User: The target is a rhodanese domain-containing protein from Bacillota, or possibly one domain of it, and the binder is a nanobody.

Target sequence: MNTISIYELKKISSPIIIDIRDNYSYSISHVKNAINIPYYNLLNNYSHYLNKNKRYYLYCEEGKQSLEISKRLNAFGYDTLSITGGFISFK

Starting nanobody: QVQLVESGGGVVQPGRSLRLSCAASGSLSSFDIIGWYRQAPGKQRELVASIITRSGSTNYADSVKGRFTISRDNSKNTMYLQMNSLKPEDTAVYYCYAEKTVGPDPLLPIIRTYWGQGTQVTVSS

The two are predicted to dock like this:
């Protein structure tokens, strides 16, 4: 399973949330405590940012790009979930 | 819609002082954090100084500690940045900013930020 809804996400204690949107979008508004790692930085350098022993919750604007990268990362042994609906769904 | 307007930028020689002002169209106490960022050519925007409005607690970037002082006057909805002992490295566009927690779900809150248009500070001989 590669996705999680906001309803399920809010039940998790201290989730590690990654905003994969560009720096500009993050600087305007973002989920509180989310870490900004833009898509291409994450794609090209994931072993620098991620630990295989931790679970990460990823979002982009609408949910498509975060689902794509979550599937790729999990194929390499990472533990990631895409937040359904992206940043728009938090509003 | 809240607007933030900076003033007080300019060209000064090293070692001199400038005071920046940021007037808000609404109450400063309605924000959680207010402060100043700066962006030098070719660099990312960086935090300079901030105030947590509820506690009054301040935070400063290491590069400006002891030289810059952030303050506010809530009755005028204005915050200030006193910049002493200016160095060429302080040359940047300075932005006032404010942020507050919003969104319909208190368990997954959103941070919304507000930015001024920026004021140029140039420190050169």
């Amino acid at each position: 399973m590669n996705t999680i809804s906001i309803y399920e996400l809010k039940k998790i204690s201290s989730p590690i949330i990654i905003d994969i949107r560009d720096n500009y979008s993050y600087s305007i508004s973002h989920v509180k405590n989310a870490i900004n790692i833009p898509y291409y930085n994450l794609l090209n350098n994931y072993s620098h940012y991620l630990n295989k022993n931790k679970r990460y919750y990823l979002y982009c604007e609408e949910g498509k790009q975060s689902l794509e990268i979550s599937k790729r990362l999990n194929a390499f042994g990472y533990d990631t979930l895409s937040i359904t609906g992206g940043f728009i769904s938090f509003k | 819609q809240v607007q933030l307007v900076e003033s007080g930028g300019g060209v000064v020689q090293p070692g001199r002082s400038l005071r920046l002002s940021c007037a808000a169209s609404g109450s400063l106490s309605s924000f959680d954090i207010i402060g100043w960022y700066r962006q030098a050519p070719g660099k990312q925007r960086e935090l300079v100084a901030s105030i947590i409005t509820r506690s009054g607690s301040t935070n400063y970037a290491d590069s400006v500690k002891g030289r810059f002082t952030i303050s506010r006057d809530n009755s005028k909805n204005t915050m200030y940045l006193q910049m002493n002992s200016l160095k060429p490295e302080d040359t940047a566009v300075y932005y006032c900013y404010a942020e507050k927690t919003v969104g319909p779900d208190p368990l997954l809150p959103i941070i919304r930020t507000y930015w001024g248009q920026g004021t140029q500070v140039t420190v050169s001989s």

How does it sit?

Advisor: All structures and binding effects here come from computational prediction, not laboratory measurement. Numbering runs sequentially along each chain, without an antibody scheme.

The nanobody binds through CDR3. Its Leu108 rests against the target's Ile6, Leu9, Lys10 and Phe90, and its Ile110 against Phe87, Phe90 and Lys91. Binder residues Pro109, Ile111 and Thr113 pair backbone to backbone with the target's Lys32, His30 and Ile28, respectively. The binder's Asp105 forms a salt bridge with target Lys10, while Pro104 touches target Lys91. Each candidate is built on, and compared with, the best design so far, the incumbent.

User: What does Leu108Val do?

Advisor: Predicted binding is reduced. Leucine reaches the target's Ile6, Leu9, Lys10 and Phe90, whereas the valine candidate has no reliable pose. The shorter side chain probably fills that largely hydrophobic patch less well.

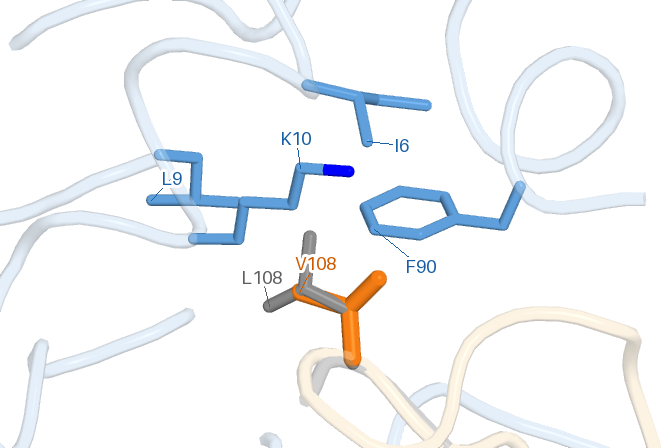
Leu108Val is shown near target Ile6, Leu9, Lys10 and Phe90, with the old side chain gray, the new one orange and target residues blue. Each close-up shows one of several predicted models, with close polar atoms joined by dashes; only those that persist from model to model count as bonds in the text.

User: And Arg112Phe?

Advisor: It is computed to be unfavorable. Arginine only grazes the target's Ile28 and Ser29, and with phenylalanine the placement becomes uncertain. A rigid ring may be awkward beside the paired backbones.

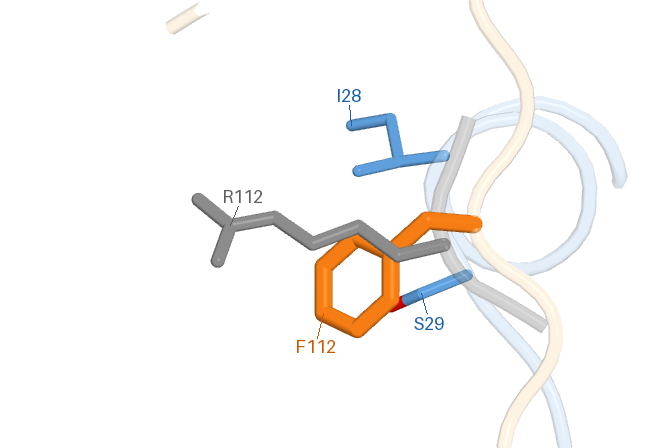
Arg112Phe is shown with target Ile28 and Ser29.

User: What about Leu108Pro?

Advisor: The modelled interaction gets much weaker, with no dependable pose. Proline lacks leucine's reach toward the target's Leu9 and Phe90, and it may also distort the loop by restricting the backbone.

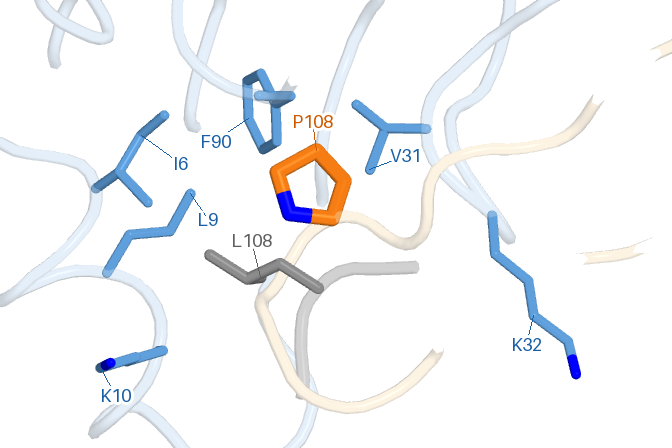
Leu108Pro is laid onto the earlier pose, near target Leu9, Lys10 and Phe90.

User: How does Ile110Met fare?

Advisor: Predicted binding is essentially unchanged, so the incumbent stays. Methionine keeps isoleucine's contacts with the target's Phe87, Phe90 and Lys91 and adds His30 and Val31. Either hydrophobic side chain seems to suit this aromatic surface, and touching more residues brings no evident gain.

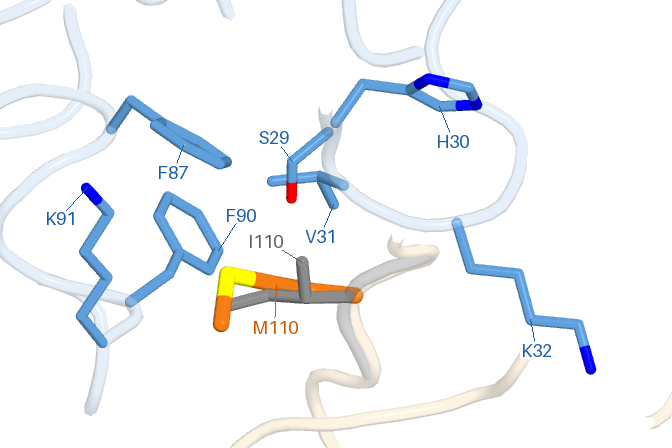
Ile110Met is shown among target His30, Val31, Phe87, Phe90 and Lys91.

User: What happens with Asp105Asn?

Advisor: It is expected to reduce affinity sharply. Aspartate forms a salt bridge with the target's Lys10, while the asparagine candidate finds no trustworthy pose. The side chains are similar in size and shape, so the lost negative charge is the likely cause.

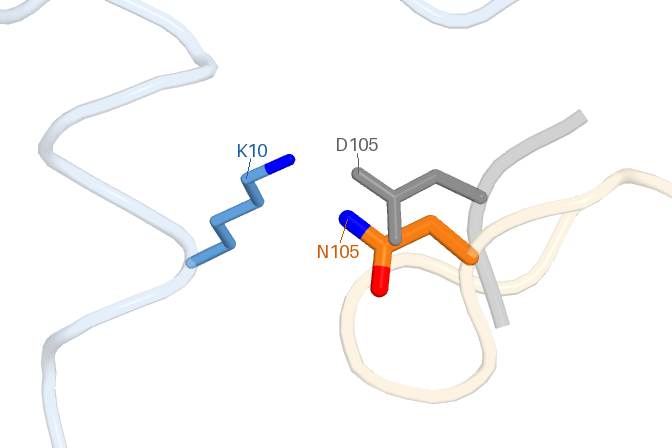
Asp105Asn is overlaid on the earlier pose beside target Lys10.

User: And Ile111Tyr?

Advisor: This is predicted to be very harmful. Isoleucine lies against the target's His30 and Lys32 while its backbone bonds to His30. With tyrosine the binding mode is uncertain, perhaps because the ring fits poorly there and disturbs the pairing.

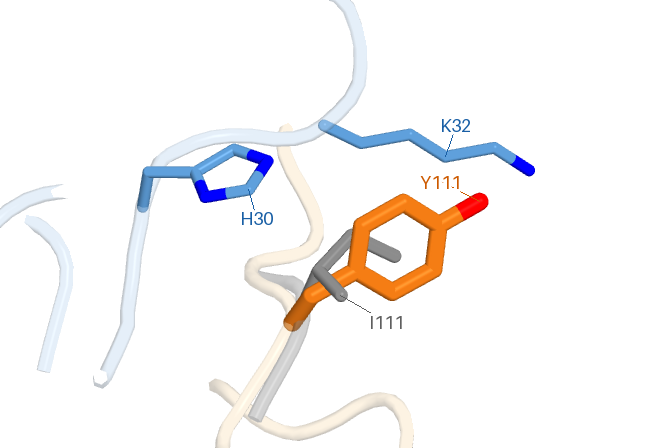
Ile111Tyr is shown with target His30 and Lys32.

User: What does Arg112Ser do?

Advisor: It is predicted to be harmless, without displacing the incumbent. Serine, like arginine, only brushes the target's Ile28 and Ser29, so the long, charged side chain appears dispensable. The binder's Ile111 gains a backbone hydrogen bond to target Ser29, with no clear benefit.

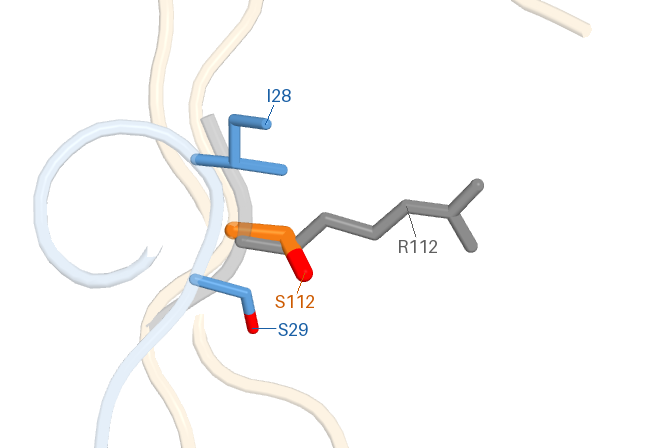
Arg112Ser appears beside target Ile28 and Ser29.

User: How about Pro109Ile?

Advisor: Predicted binding is greatly reduced. Proline leans on the target's Lys32 and shares a backbone hydrogen bond with it, but the isoleucine candidate has no well-defined pose. Proline's ring plausibly holds the loop in the shape that this pairing needs.

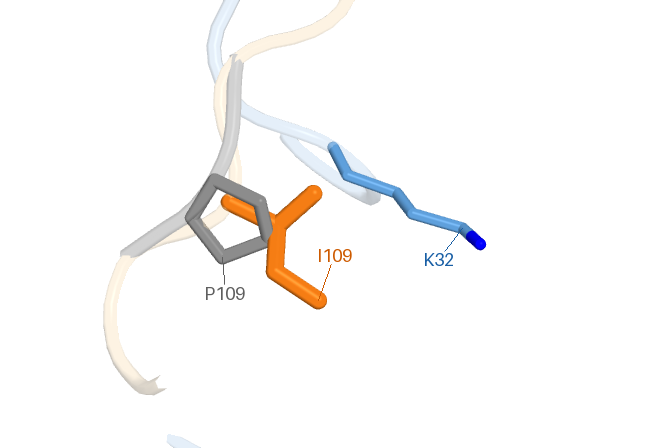
Pro109Ile is shown with target Lys32.

User: And Lys100Ile?

Advisor: The modelled interaction gets stronger, and this candidate becomes the incumbent. Neither residue at this CDR3 position touches the target consistently. Elsewhere, the binder's Ile111 gains a backbone hydrogen bond to target Ser29, and framework Trp115 bonds to the backbone of target Ser27.

The effect looks indirect: isoleucine favors an extended backbone and may steady the base of the loop. The Ser29 bond alone is an unlikely explanation, since Arg112Ser also produces it.

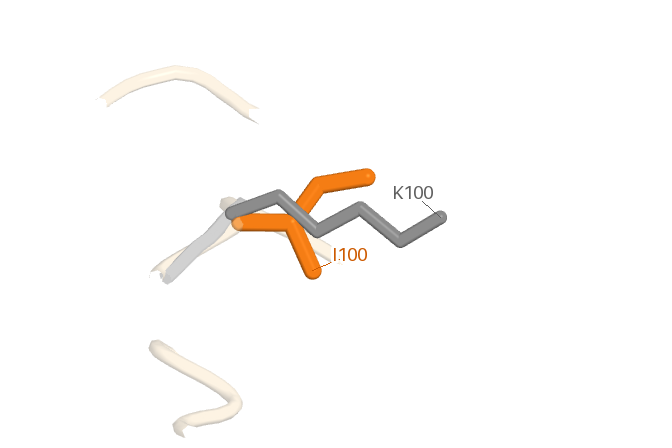
Lys100Ile is shown with no target residue close enough to draw.

User: What about Ile111His?

Advisor: It is computed to be strongly unfavorable. The incumbent's isoleucine contacts the target's His30 and Lys32, with backbone bonds to Ser29 and His30, while histidine leaves no reliable pose. As with tyrosine, a flat ring seems a poor substitute for a compact, branched side chain.

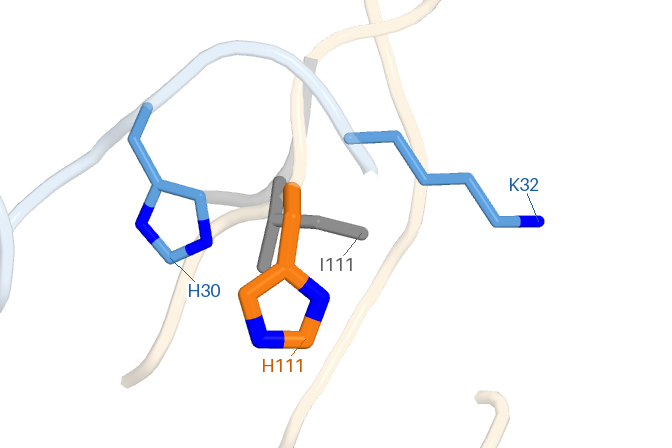
Ile111His appears with target His30 and Lys32.

User: What does Leu108Val do now that Ile100 is present?

Advisor: Again, predicted binding is reduced. In this incumbent, leucine touches the target's Leu9, Lys10 and Phe90. Valine keeps Lys10 and Phe90 but loses Leu9, supporting the idea that it is too short.

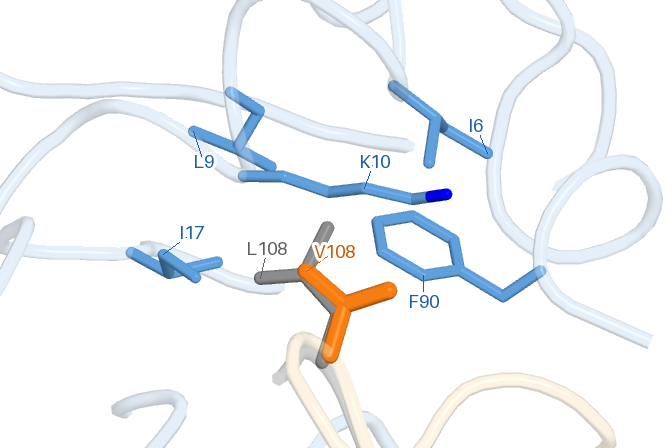
Leu108Val is shown near target Leu9, Lys10 and Phe90.

User: And Thr113Arg?

Advisor: The modelled interaction stays about the same, and the incumbent is kept. Threonine and arginine both make the backbone hydrogen bond with the target's Ile28. That contact uses only main-chain atoms, which probably explains the tolerance.

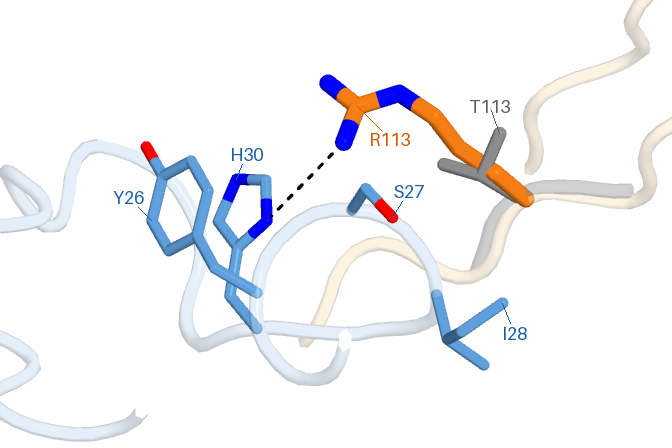
Thr113Arg is shown with target Tyr26, Ser27, Ile28 and His30.

User: How does Leu108Tyr fare?

Advisor: It is expected to reduce affinity. Tyrosine retains the contacts with the target's Leu9, Lys10 and Phe90, extends to Pro15 and Ile17, and hydrogen bonds to the Leu9 backbone. Those additions do not explain the decline, though the larger, more polar side chain may fit less comfortably than leucine.

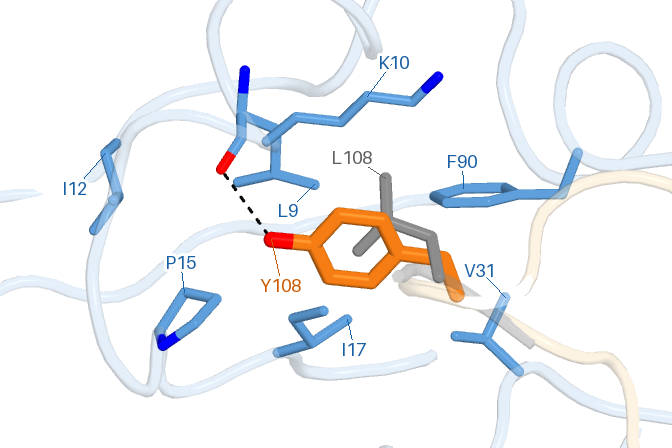
Leu108Tyr appears among target Leu9, Lys10, Pro15, Ile17 and Phe90.

User: And Leu108Ala?

Advisor: Predicted binding is reduced severely, and the pose becomes uncertain. A lone methyl group presumably cannot replace leucine's packing against the target's Leu9, Lys10 and Phe90. The loss is larger than with valine, consistent with a patch that needs filling.

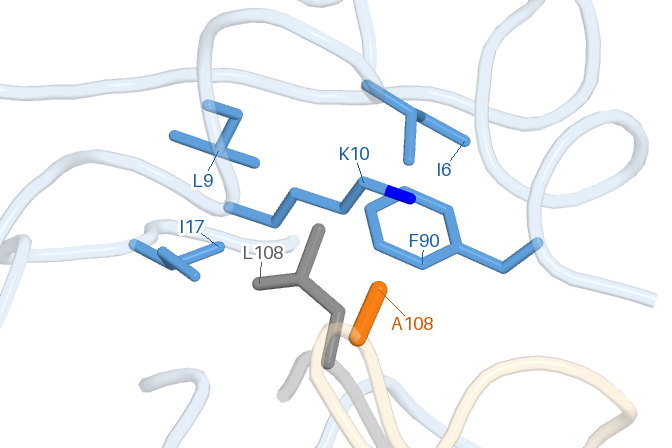
Leu108Ala is shown near target Leu9, Lys10 and Phe90.

User: What happens with Arg112Tyr?

Advisor: The mutation is predicted to be harmful. Where arginine skims the target's Ile28 and Ser29, tyrosine presses on Ser29, and the binder's Ile111 loses its backbone bond to that serine. Together with the phenylalanine and serine results, this suggests that an aromatic ring crowds the neighboring backbone.

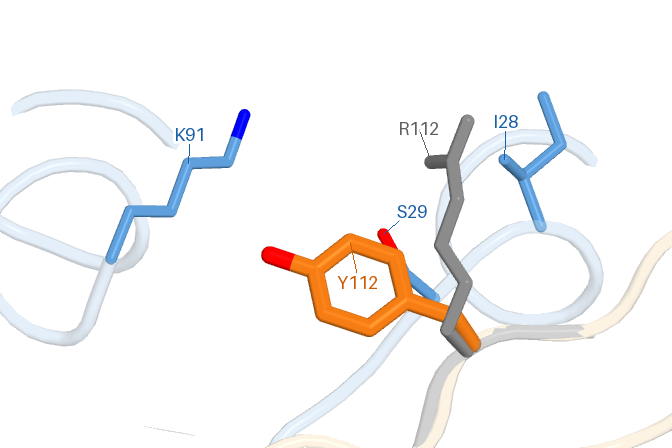
Arg112Tyr is shown with target Ile28, Ser29 and Lys91.

User: What about Leu107Glu?

Advisor: Predicted binding is improved, making this the incumbent, with Lys100Ile+Leu107Glu. Leucine lies against the target's Lys10, whereas glutamate hardly touches it. No new salt bridge appears, so direct contacts do not account for the gain. A negative charge near this lysine-bearing surface may help through longer-range attraction.

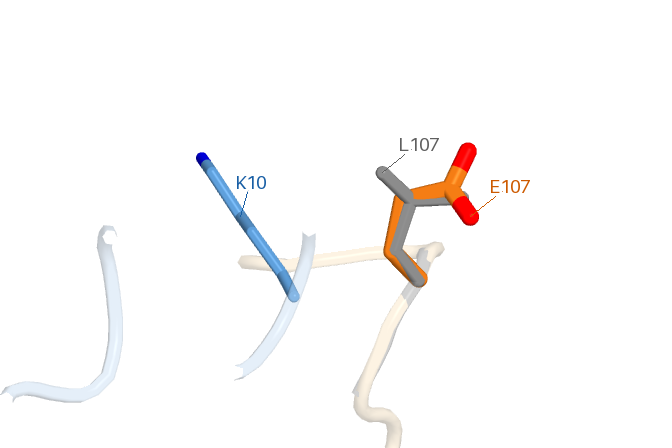
Leu107Glu appears beside target Lys10.

User: And Ile111Leu?

Advisor: The modelled interaction gets far weaker. Leucine keeps the packing on the target's His30 and Lys32 and the backbone bonds to Ser29 and His30. Further along, the binder's Trp115 loses its bond to the target's Ser27 backbone, while Thr113 gains one.

That exchange hardly explains so large a drop. Unlike leucine, tyrosine and histidine, isoleucine branches at the beta carbon, which may help hold this stretch in a strand-like shape.

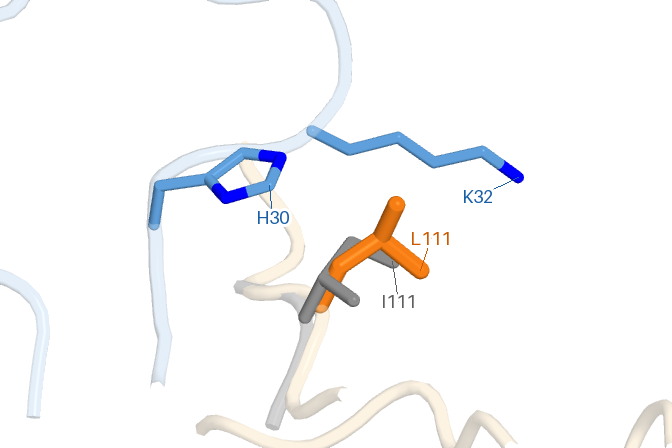
Ile111Leu is shown with target His30 and Lys32.

User: What does Ile33Ala do?

Advisor: It is expected to enhance affinity, and this candidate becomes the incumbent. Neither isoleucine nor alanine at this CDR1 position makes steady contact with the target, so the contacts offer no explanation. A smaller side chain might give CDR3 room to settle.

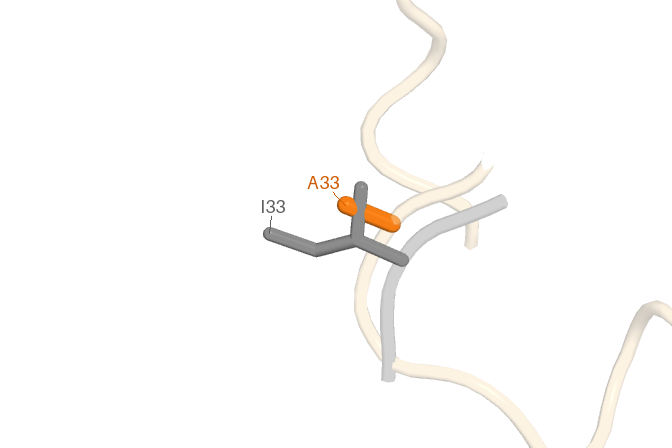
Ile33Ala is shown with no target residue near enough to draw.

User: Which design is best overall?

Advisor: It is the one carrying Ile33Ala+Lys100Ile+Leu107Glu. Its predicted binding is greatly improved over the start, and its interface is modelled with confidence.

Final nanobody: QVQLVESGGGVVQPGRSLRLSCAASGSLSSFDAIGWYRQAPGKQRELVASIITRSGSTNYADSVKGRFTISRDNSKNTMYLQMNSLKPEDTAVYYCYAEITVGPDPELPIIRTYWGQGTQVTVSS

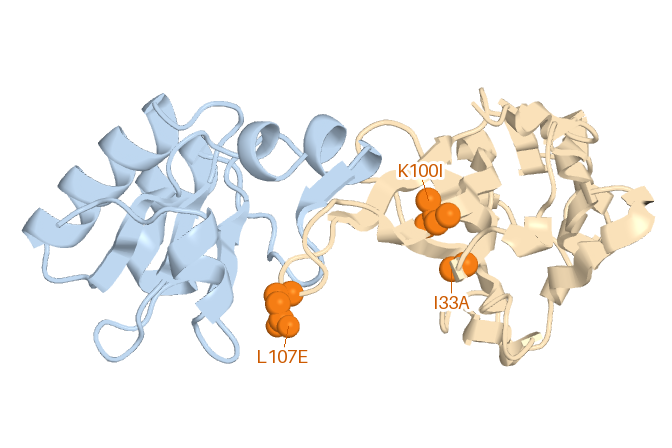
The final complex is shown with the target pale blue, the binder pale orange and the side chains that differ from the start as orange spheres.

User: What does this target want from a binder?

Advisor: The predictions favor a CDR3 that pairs its backbone with the target's Ile28 to Lys32 stretch, flanked by Trp115 bonding to target Ser27. Within that loop they favor proline at 109 and isoleucine at 111, where even leucine is costly.

Beside it, the target's hydrophobic surface calls for leucine at binder position 108, against Leu9 and Phe90, and isoleucine or methionine at 110, against Phe87 and Phe90. Target Lys10 calls for a negative charge at 105. Binder position 113 accepts threonine or arginine, and 112 accepts arginine or serine.

The computed gains come from residues with little or no direct contact: alanine at 33, isoleucine at 100 and glutamate at 107. The predictions argue against neutralizing Asp105, replacing Pro109, shrinking or enlarging Leu108, and placing aromatic rings at 111 or 112.